Biochemist: What surface does the binder cover? The target is an SsgA family sporulation/cell division regulator from an unclassified Kitasatospora: MPQIIETVVEASVAGPELRSVRIRFRYYPDDPFALHLDVGGDARRGGHGTVAWIAARELFTAGLRAPAGLGDLRVRPCGADLALLEFHSPSGHAVALISSQELCSFLARTFEAVPAGTEQERVRWPGTVASLLRQST

The starting binder is this nanobody: QVQLVESGGGLVRTGGSLRLSCAASGSTIFILAWKWYRQAPGLQREWIATIYSSGRTKYASSVEGRFTGSRENEETVYLYLNNLEPEDTAVYYCEVELIGGLDSYWGQGTQVTVSS

A model of the two together, with the target as the first chain:
Amino acid sequence: MPQIIETVVEASVAGPELRSVRIRFRYYPDDPFALHLDVGGDARRGGHGTVAWIAARELFTAGLRAPAGLGDLRVRPCGADLALLEFHSPSGHAVALISSQELCSFLARTFEAVPAGTEQERVRWPGTVASLLRQST
Amino acid sequence: QVQLVESGGGLVRTGGSLRLSCAASGSTIFILAWKWYRQAPGLQREWIATIYSSGRTKYASSVEGRFTGSRENEETVYLYLNNLEPEDTAVYYCEVELIGGLDSYWGQGTQVTVSS
Repeated sequence: MPQIIETVVEASVAGPELRSVRIRFRYYPDDPFALHLDVGGDARRGGHGTVAWIAARELFTAGLRAPAGLGDLRVRPCGADLALLEFHSPSGHAVALISSQELCSFLARTFEAVPAGTEQERVRWPGTVASLLRQST
Repeated sequence: QVQLVESGGGLVRTGGSLRLSCAASGSTIFILAWKWYRQAPGLQREWIATIYSSGRTKYASSVEGRFTGSRENEETVYLYLNNLEPEDTAVYYCEVELIGGLDSYWGQGTQVTVSS
């Protein structure tokens, strides 16, 4: 099994009271287009009490440069040093600020493992489907 | 948008050392990797090293053990050239690759000349 790439980033969450939480980012090379985020809770205890989010890796690369995303998770720059994450749900929304350099460092590790444009090569296909895809070039 | 300046080239005797630098500038850039290439007269450009923003490095077999890359900060990397030989004579280029693989940028190059 390919090694999971993960990090824990401290985030500032906006609300009635400013509070600090941790966000655990995970990248699975066998699911190469997605990032997995566990927001809140105790990341040291395997994310107990966390809220899980899944979004495209490309959402985060685009969001480092300009507002990105139209759905439940949106990413945008916030000044020179921060990235702003918007989490939307039927009950409301939350805004978290994280270091743009920490996000960039994590993304760089994922692209080192699975370079842009090579993601399709890591998707596990049934043998018959994989053969057909290679033939059609 | 991204400007690159290589420096540190020069004339050095066989067995000598040089430190090349590549400094990137521009607004709101997030770099994936710095790549070093060289091109000797009449030859194709040769990849020699990659320094990832994570700090990891990779080298071509032709220079491994003699050349060392390091990142100084988010905008600047060094390439230390040790035990130089006349065959290392070339123009050395830095390429900056941005996160996501969308764009890459090149410098003008810096000349390294190794005399016997």

Structural biologist: A mostly helical patch with a bit of adjoining loop, mixing hydrophobic and charged side chains. Every structure and binding outcome here is computed rather than measured. Numbering runs sequentially along each chain, without an antibody scheme, and each trial is compared with the parent, the best design so far.

Biochemist: Is Tyr52Lys+Gly100Ile harmful or helpful?

Structural biologist: Harmful, by prediction. The parent's Tyr52, in CDR2, rests against target Glu112, while Gly100, in CDR3, grazes target Thr61, Phe111 and Ala116. The variant has no reliable pose. Isoleucine may crowd the interface, but either mutation could be responsible.

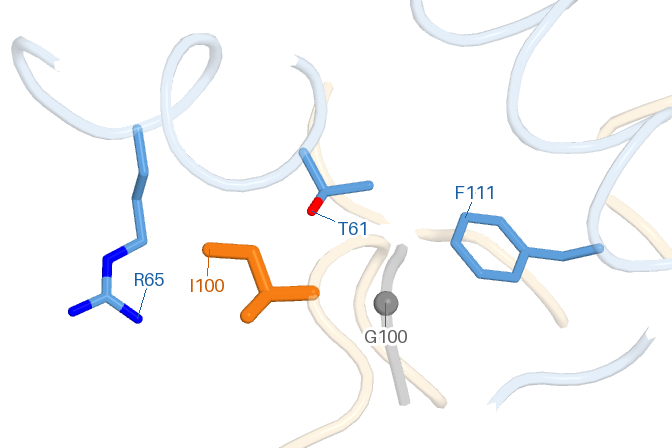
Gly100Ile near target Thr61, Arg65 and Phe111, with the old side chain gray, the new one orange and target residues blue. Only one of the repeated predictions is pictured each time, with dashes for its possible hydrogen bonds; some don't hold up in repeat predictions, and the text doesn't count them.

Biochemist: How's binding affected by Leu32Ala?

Structural biologist: Negatively, in the model. Leu32, in CDR1, lies against target Ala108 and Phe111. The variant can't be placed confidently, but alanine is probably too short to cover that hydrophobic pair.

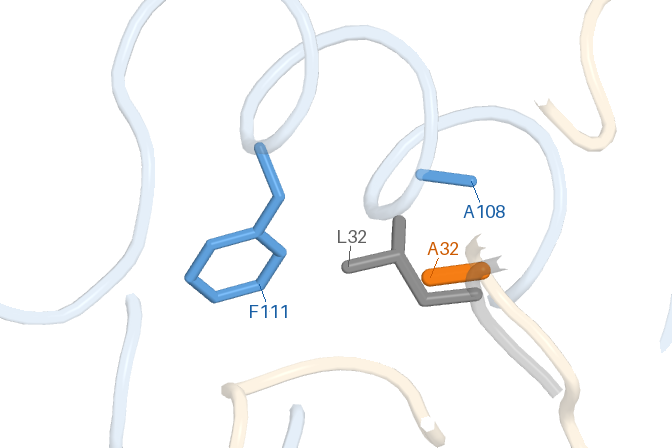
Leu32Ala beside target Ala108 and Phe111.

Biochemist: Can Ile99Met+Gly100Leu out-bind the parent?

Structural biologist: No, it's predicted to fall short. Ile99, in CDR3, nestles against target Cys104, Leu107, Ala108 and Phe111 and makes a backbone hydrogen bond to target Arg65. Flexible methionine and a bulkier neighbor may spoil that fit, though their contacts are uncertain.

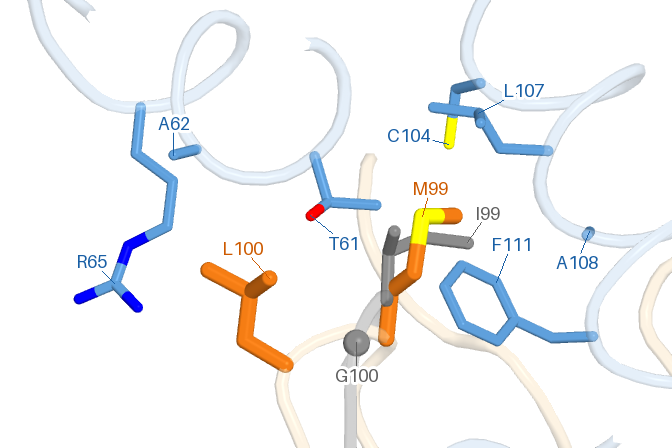
Ile99Met+Gly100Leu with target residues including Thr61, Arg65, Leu107 and Phe111.

Biochemist: Does Tyr52Asn+Leu98Arg hurt or help?

Structural biologist: It hurts predicted binding, and no dependable pose emerges. It removes the ring that meets target Glu112 and adds positive charge at a CDR3 position that has no steady contact in the parent. I can't separate those effects.

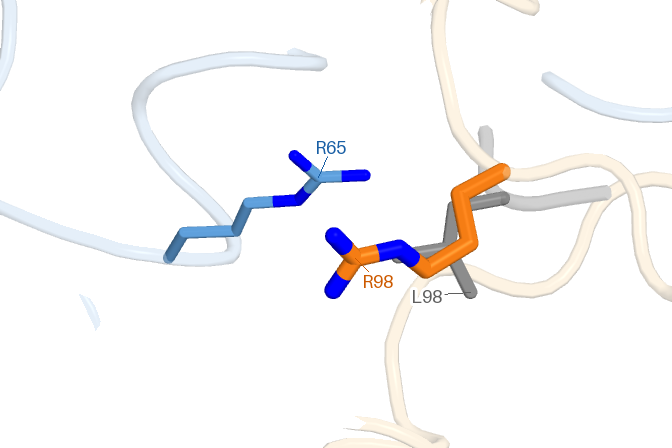
Leu98Arg near target Arg65, with the variant laid onto the parent's pose.

Biochemist: What does Ile99Leu do to binding?

Structural biologist: It's expected to weaken it. Leucine is just as large and similarly hydrophobic, but branches farther from the backbone. That suggests shape matters around target Leu107 and Phe111, although there's no trustworthy pose to show how.

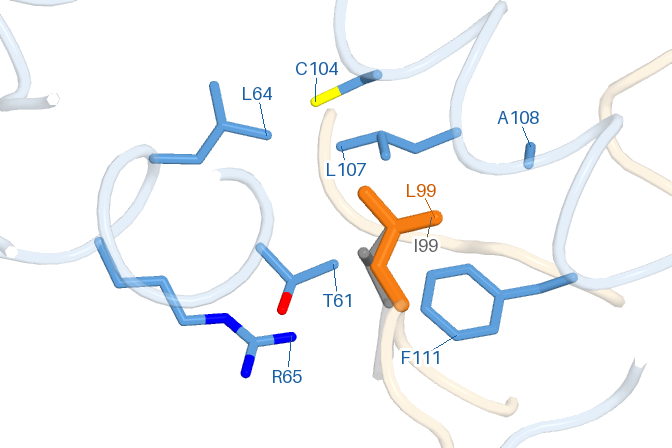
Ile99Leu with target residues including Cys104, Leu107, Ala108 and Phe111.

Biochemist: Can Leu32Trp+Ile99Asp beat the parent?

Structural biologist: No, its computed binding is worse, and its placement is unclear. Both original side chains meet target Ala108 and Phe111. Burying aspartate's charge there should be costly, and tryptophan may be oversized, but neither is tested alone.

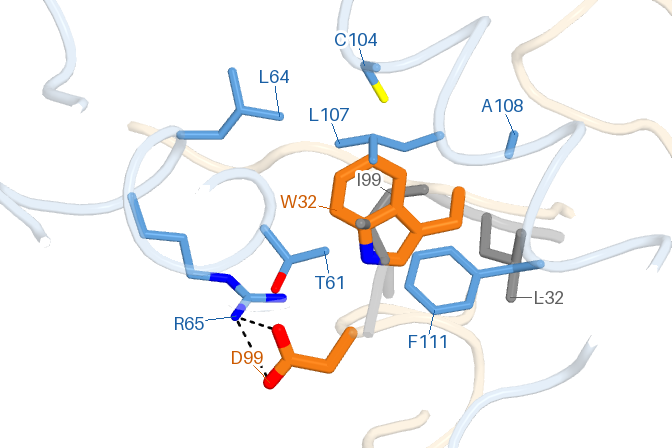
Leu32Trp+Ile99Asp with target residues including Leu107, Ala108 and Phe111.

Biochemist: Is Ile99Trp harmful or helpful?

Structural biologist: Neither, the prediction suggests, so the parent stays. Tryptophan keeps isoleucine's packing partners and adds target Thr61 and Leu64, but the backbone hydrogen bond disappears. Binder Ile29, Phe30 and Leu32 pick up target Cys104, Arg65 and Glu112, respectively, while binder Arg56 stops packing against that glutamate. Gains and losses seem to cancel.

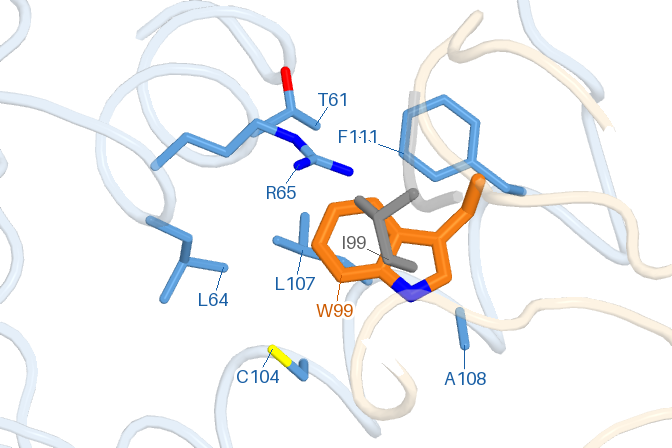
Ile99Trp with target residues including Thr61, Leu64, Arg65 and Phe111.

Biochemist: How's binding affected by Gly101Arg?

Structural biologist: Positively, in the model, so this becomes the parent. The CDR3 glycine only brushes target Ala116. Arginine sits near target Arg65, where like charges should repel, so that pairing doesn't explain the gain. Binder Leu102 now settles against target Ala116, which may contribute.

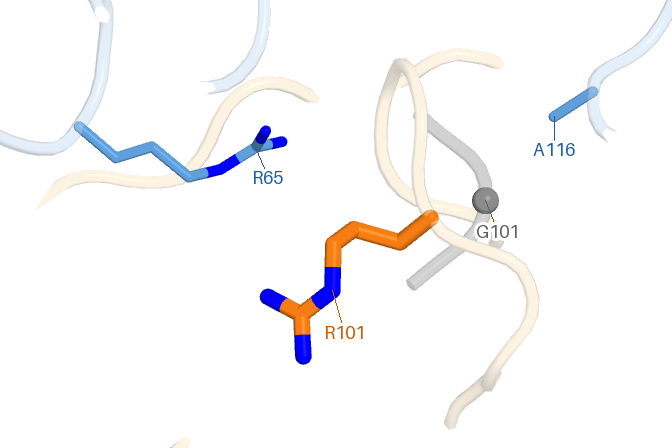
Gly101Arg near target Arg65 and Ala116.

Biochemist: Can Ile29Leu+Leu32Tyr out-bind this parent?

Structural biologist: Yes, by a large predicted margin, and both mutations carry forward. In CDR1, Ile29 has no lasting contact, whereas Leu29 reaches target Cys104, which binder Ile99 relinquishes. Tyr32 keeps target Ala108 and Phe111 and extends to Glu112. A ring with a polar tip plausibly suits that boundary between hydrophobic and charged surface, but the credit belongs to the pair.

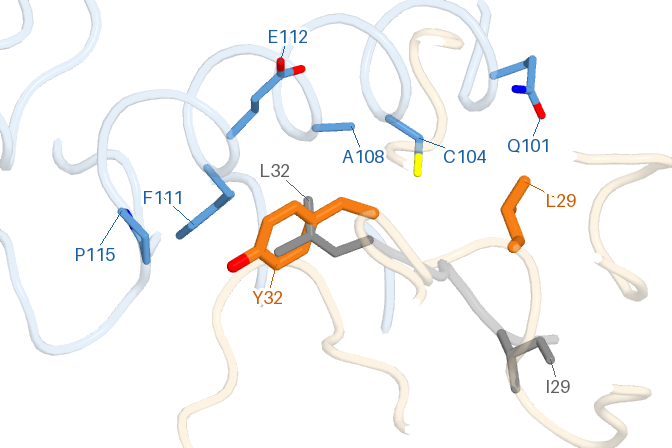
Ile29Leu+Leu32Tyr with target residues including Cys104, Ala108, Phe111 and Glu112.

Biochemist: Does Phe30Arg+Arg101His hurt or help?

Structural biologist: It hurts badly, by prediction. The parent's Phe30 lies across target Leu64, Arg65 and Cys104, and its Arg101 also leans on that arginine. The variant has no convincing pose. Putting positive charge in the ring's place looks unfavorable, though the histidine may matter too.

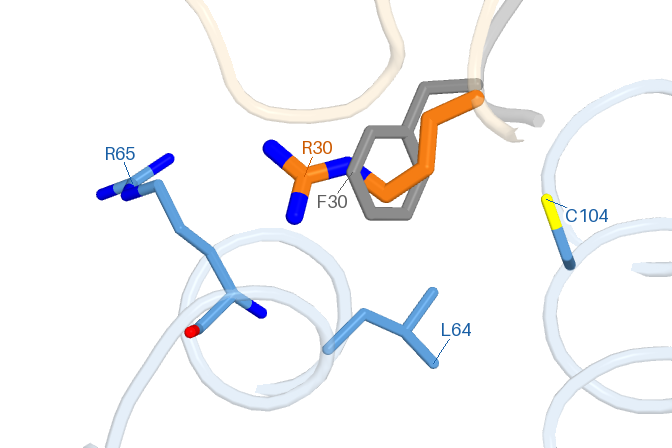
Phe30Arg beside target Leu64, Arg65 and Cys104.

Biochemist: How does binding respond to Phe30Trp+Arg56Leu?

Structural biologist: Modelled binding drops sharply. Tryptophan touches the same target residues as phenylalanine. In CDR2, Leu56 touches target Glu112 but can't form arginine's salt bridge. That loss is a plausible cause, although the larger ring could also fit poorly.

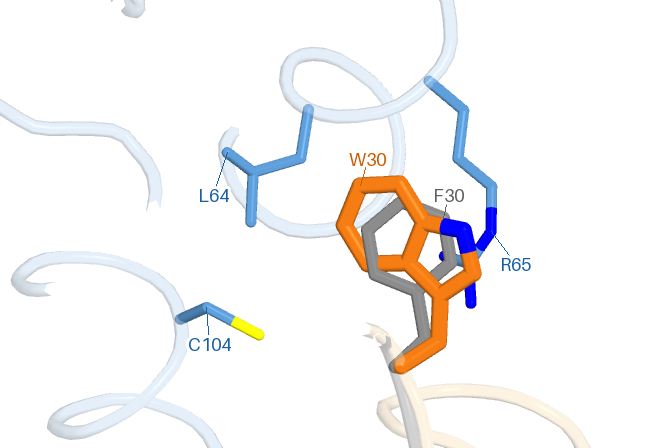
Phe30Trp beside target Leu64, Arg65 and Cys104.

Biochemist: Can Phe30Leu bind better than the parent?

Structural biologist: No, it's predicted to fall far short. Leucine retains target Arg65 but loses Leu64 and Cys104. This mutation isolates the position and suggests that hydrophobicity isn't enough without the ring's reach.

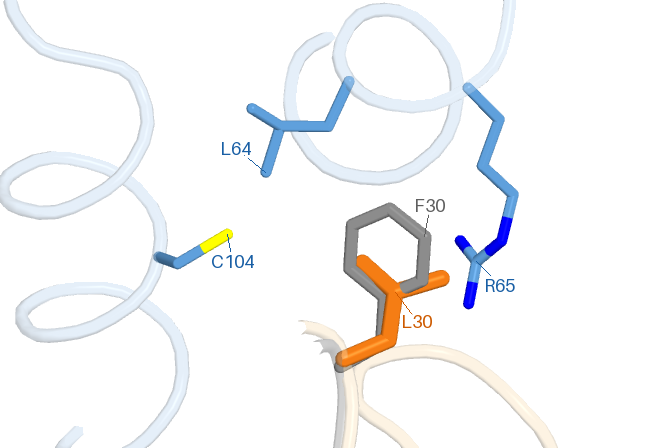
Phe30Leu beside target Leu64, Arg65 and Cys104.

Biochemist: Is Leu98Phe harmful or helpful?

Structural biologist: Harmful, as computed. Either side chain merely skims target Arg65, so the contacts don't explain the decline.

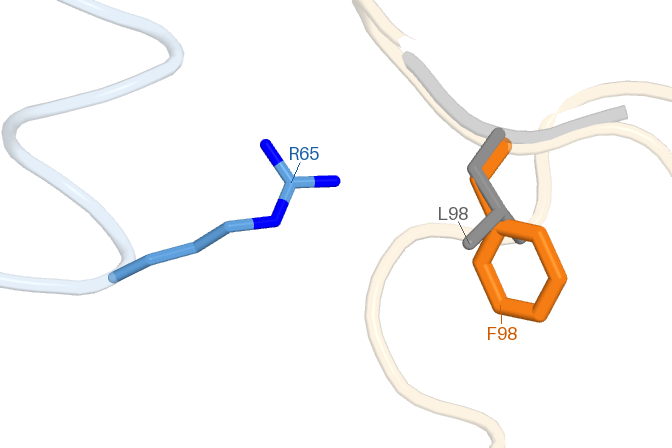
Leu98Phe near target Arg65.

Biochemist: How's binding affected by Leu102Gly+Asp103Glu?

Structural biologist: Positively, by prediction, making this the new parent. In CDR3, Gly102 gives up most of leucine's contact with target Ala116. Asp103 has no steady partner, but Glu103 forms a salt bridge with target Arg65, and binder Ile99 gains target Thr61. Glutamate's extra length may supply the reach while glycine lets the loop adjust, though neither is isolated.

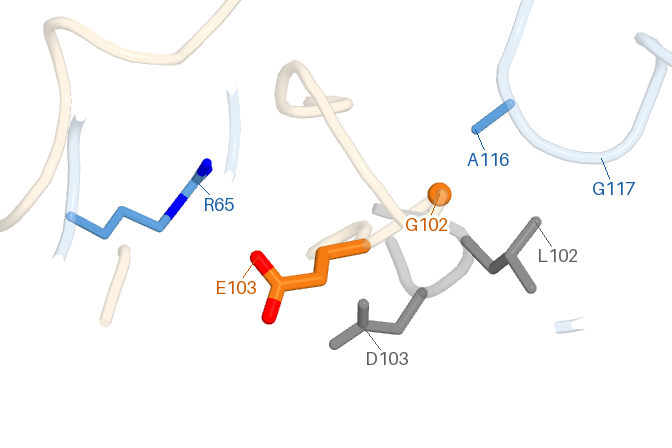
Leu102Gly+Asp103Glu near target Arg65, Ala116 and Gly117.

Biochemist: Can Ser54Tyr+Gly100Tyr out-bind that parent?

Structural biologist: No, it's expected to bind far worse. Ser54, in CDR2, hydrogen-bonds to target Glu112, and binder Gly100 lightly touches target Glu58, Thr61, Phe111 and Ala116. Large rings could disrupt the bond and crowd CDR3, but the variant's pose is too uncertain to tell.

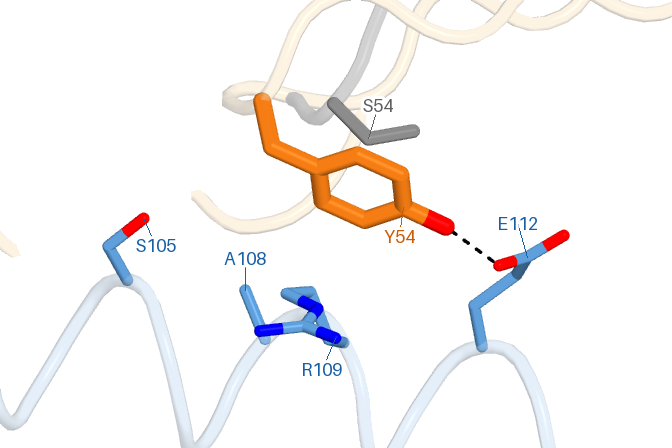
Ser54Tyr near target Ser105, Ala108, Arg109 and Glu112.

Biochemist: Which design comes out best overall?

Structural biologist: The one carrying Ile29Leu+Leu32Tyr+Gly101Arg+Leu102Gly+Asp103Glu. Its predicted binding is far better than the starting design's, with moderate confidence in the interface. Its sequence is: QVQLVESGGGLVRTGGSLRLSCAASGSTLFIYAWKWYRQAPGLQREWIATIYSSGRTKYASSVEGRFTGSRENEETVYLYLNNLEPEDTAVYYCEVELIGRGESYWGQGTQVTVSS

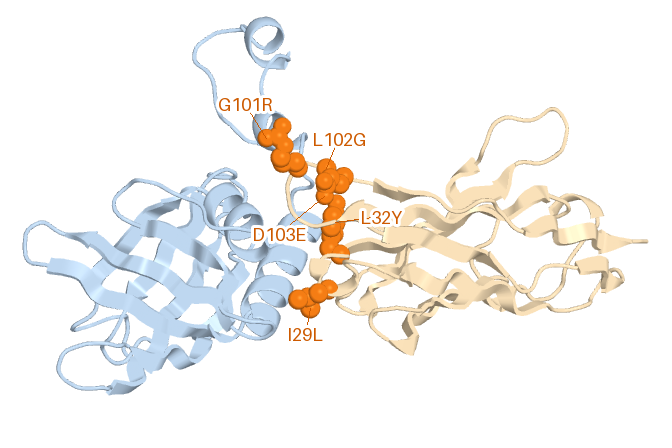
The final complex, with the target pale blue, the binder pale orange and side chains that differ from the start as orange spheres.

Biochemist: So what does this target want from a binder?

Structural biologist: The predictions favor closely fitted hydrophobic side chains flanked by polar partners. In CDR1, that means Leu29 against target Gln101 and Cys104, Phe30 across target Leu64, Arg65 and Cys104, and Tyr32 over target Ala108, Phe111 and Glu112. In CDR3, Ile99 covers target Thr61, Leu107, Ala108 and Phe111 while keeping its backbone hydrogen bond; tryptophan there only ties. Around that core, binder Tyr52, Ser54 and Arg56 meet target Glu112 with a ring, a hydrogen bond and a positive charge, and binder Glu103 pairs with target Arg65. Binder Arg101 is favored over glycine for unclear reasons.

On the binder, the predictions argue against shrinking positions 30 or 32, leucine at 99 and phenylalanine at 98. They also disfavor charge at 30 or 99, bulk at 100 and replacing the CDR2 contacts, though those warnings rest on paired mutations.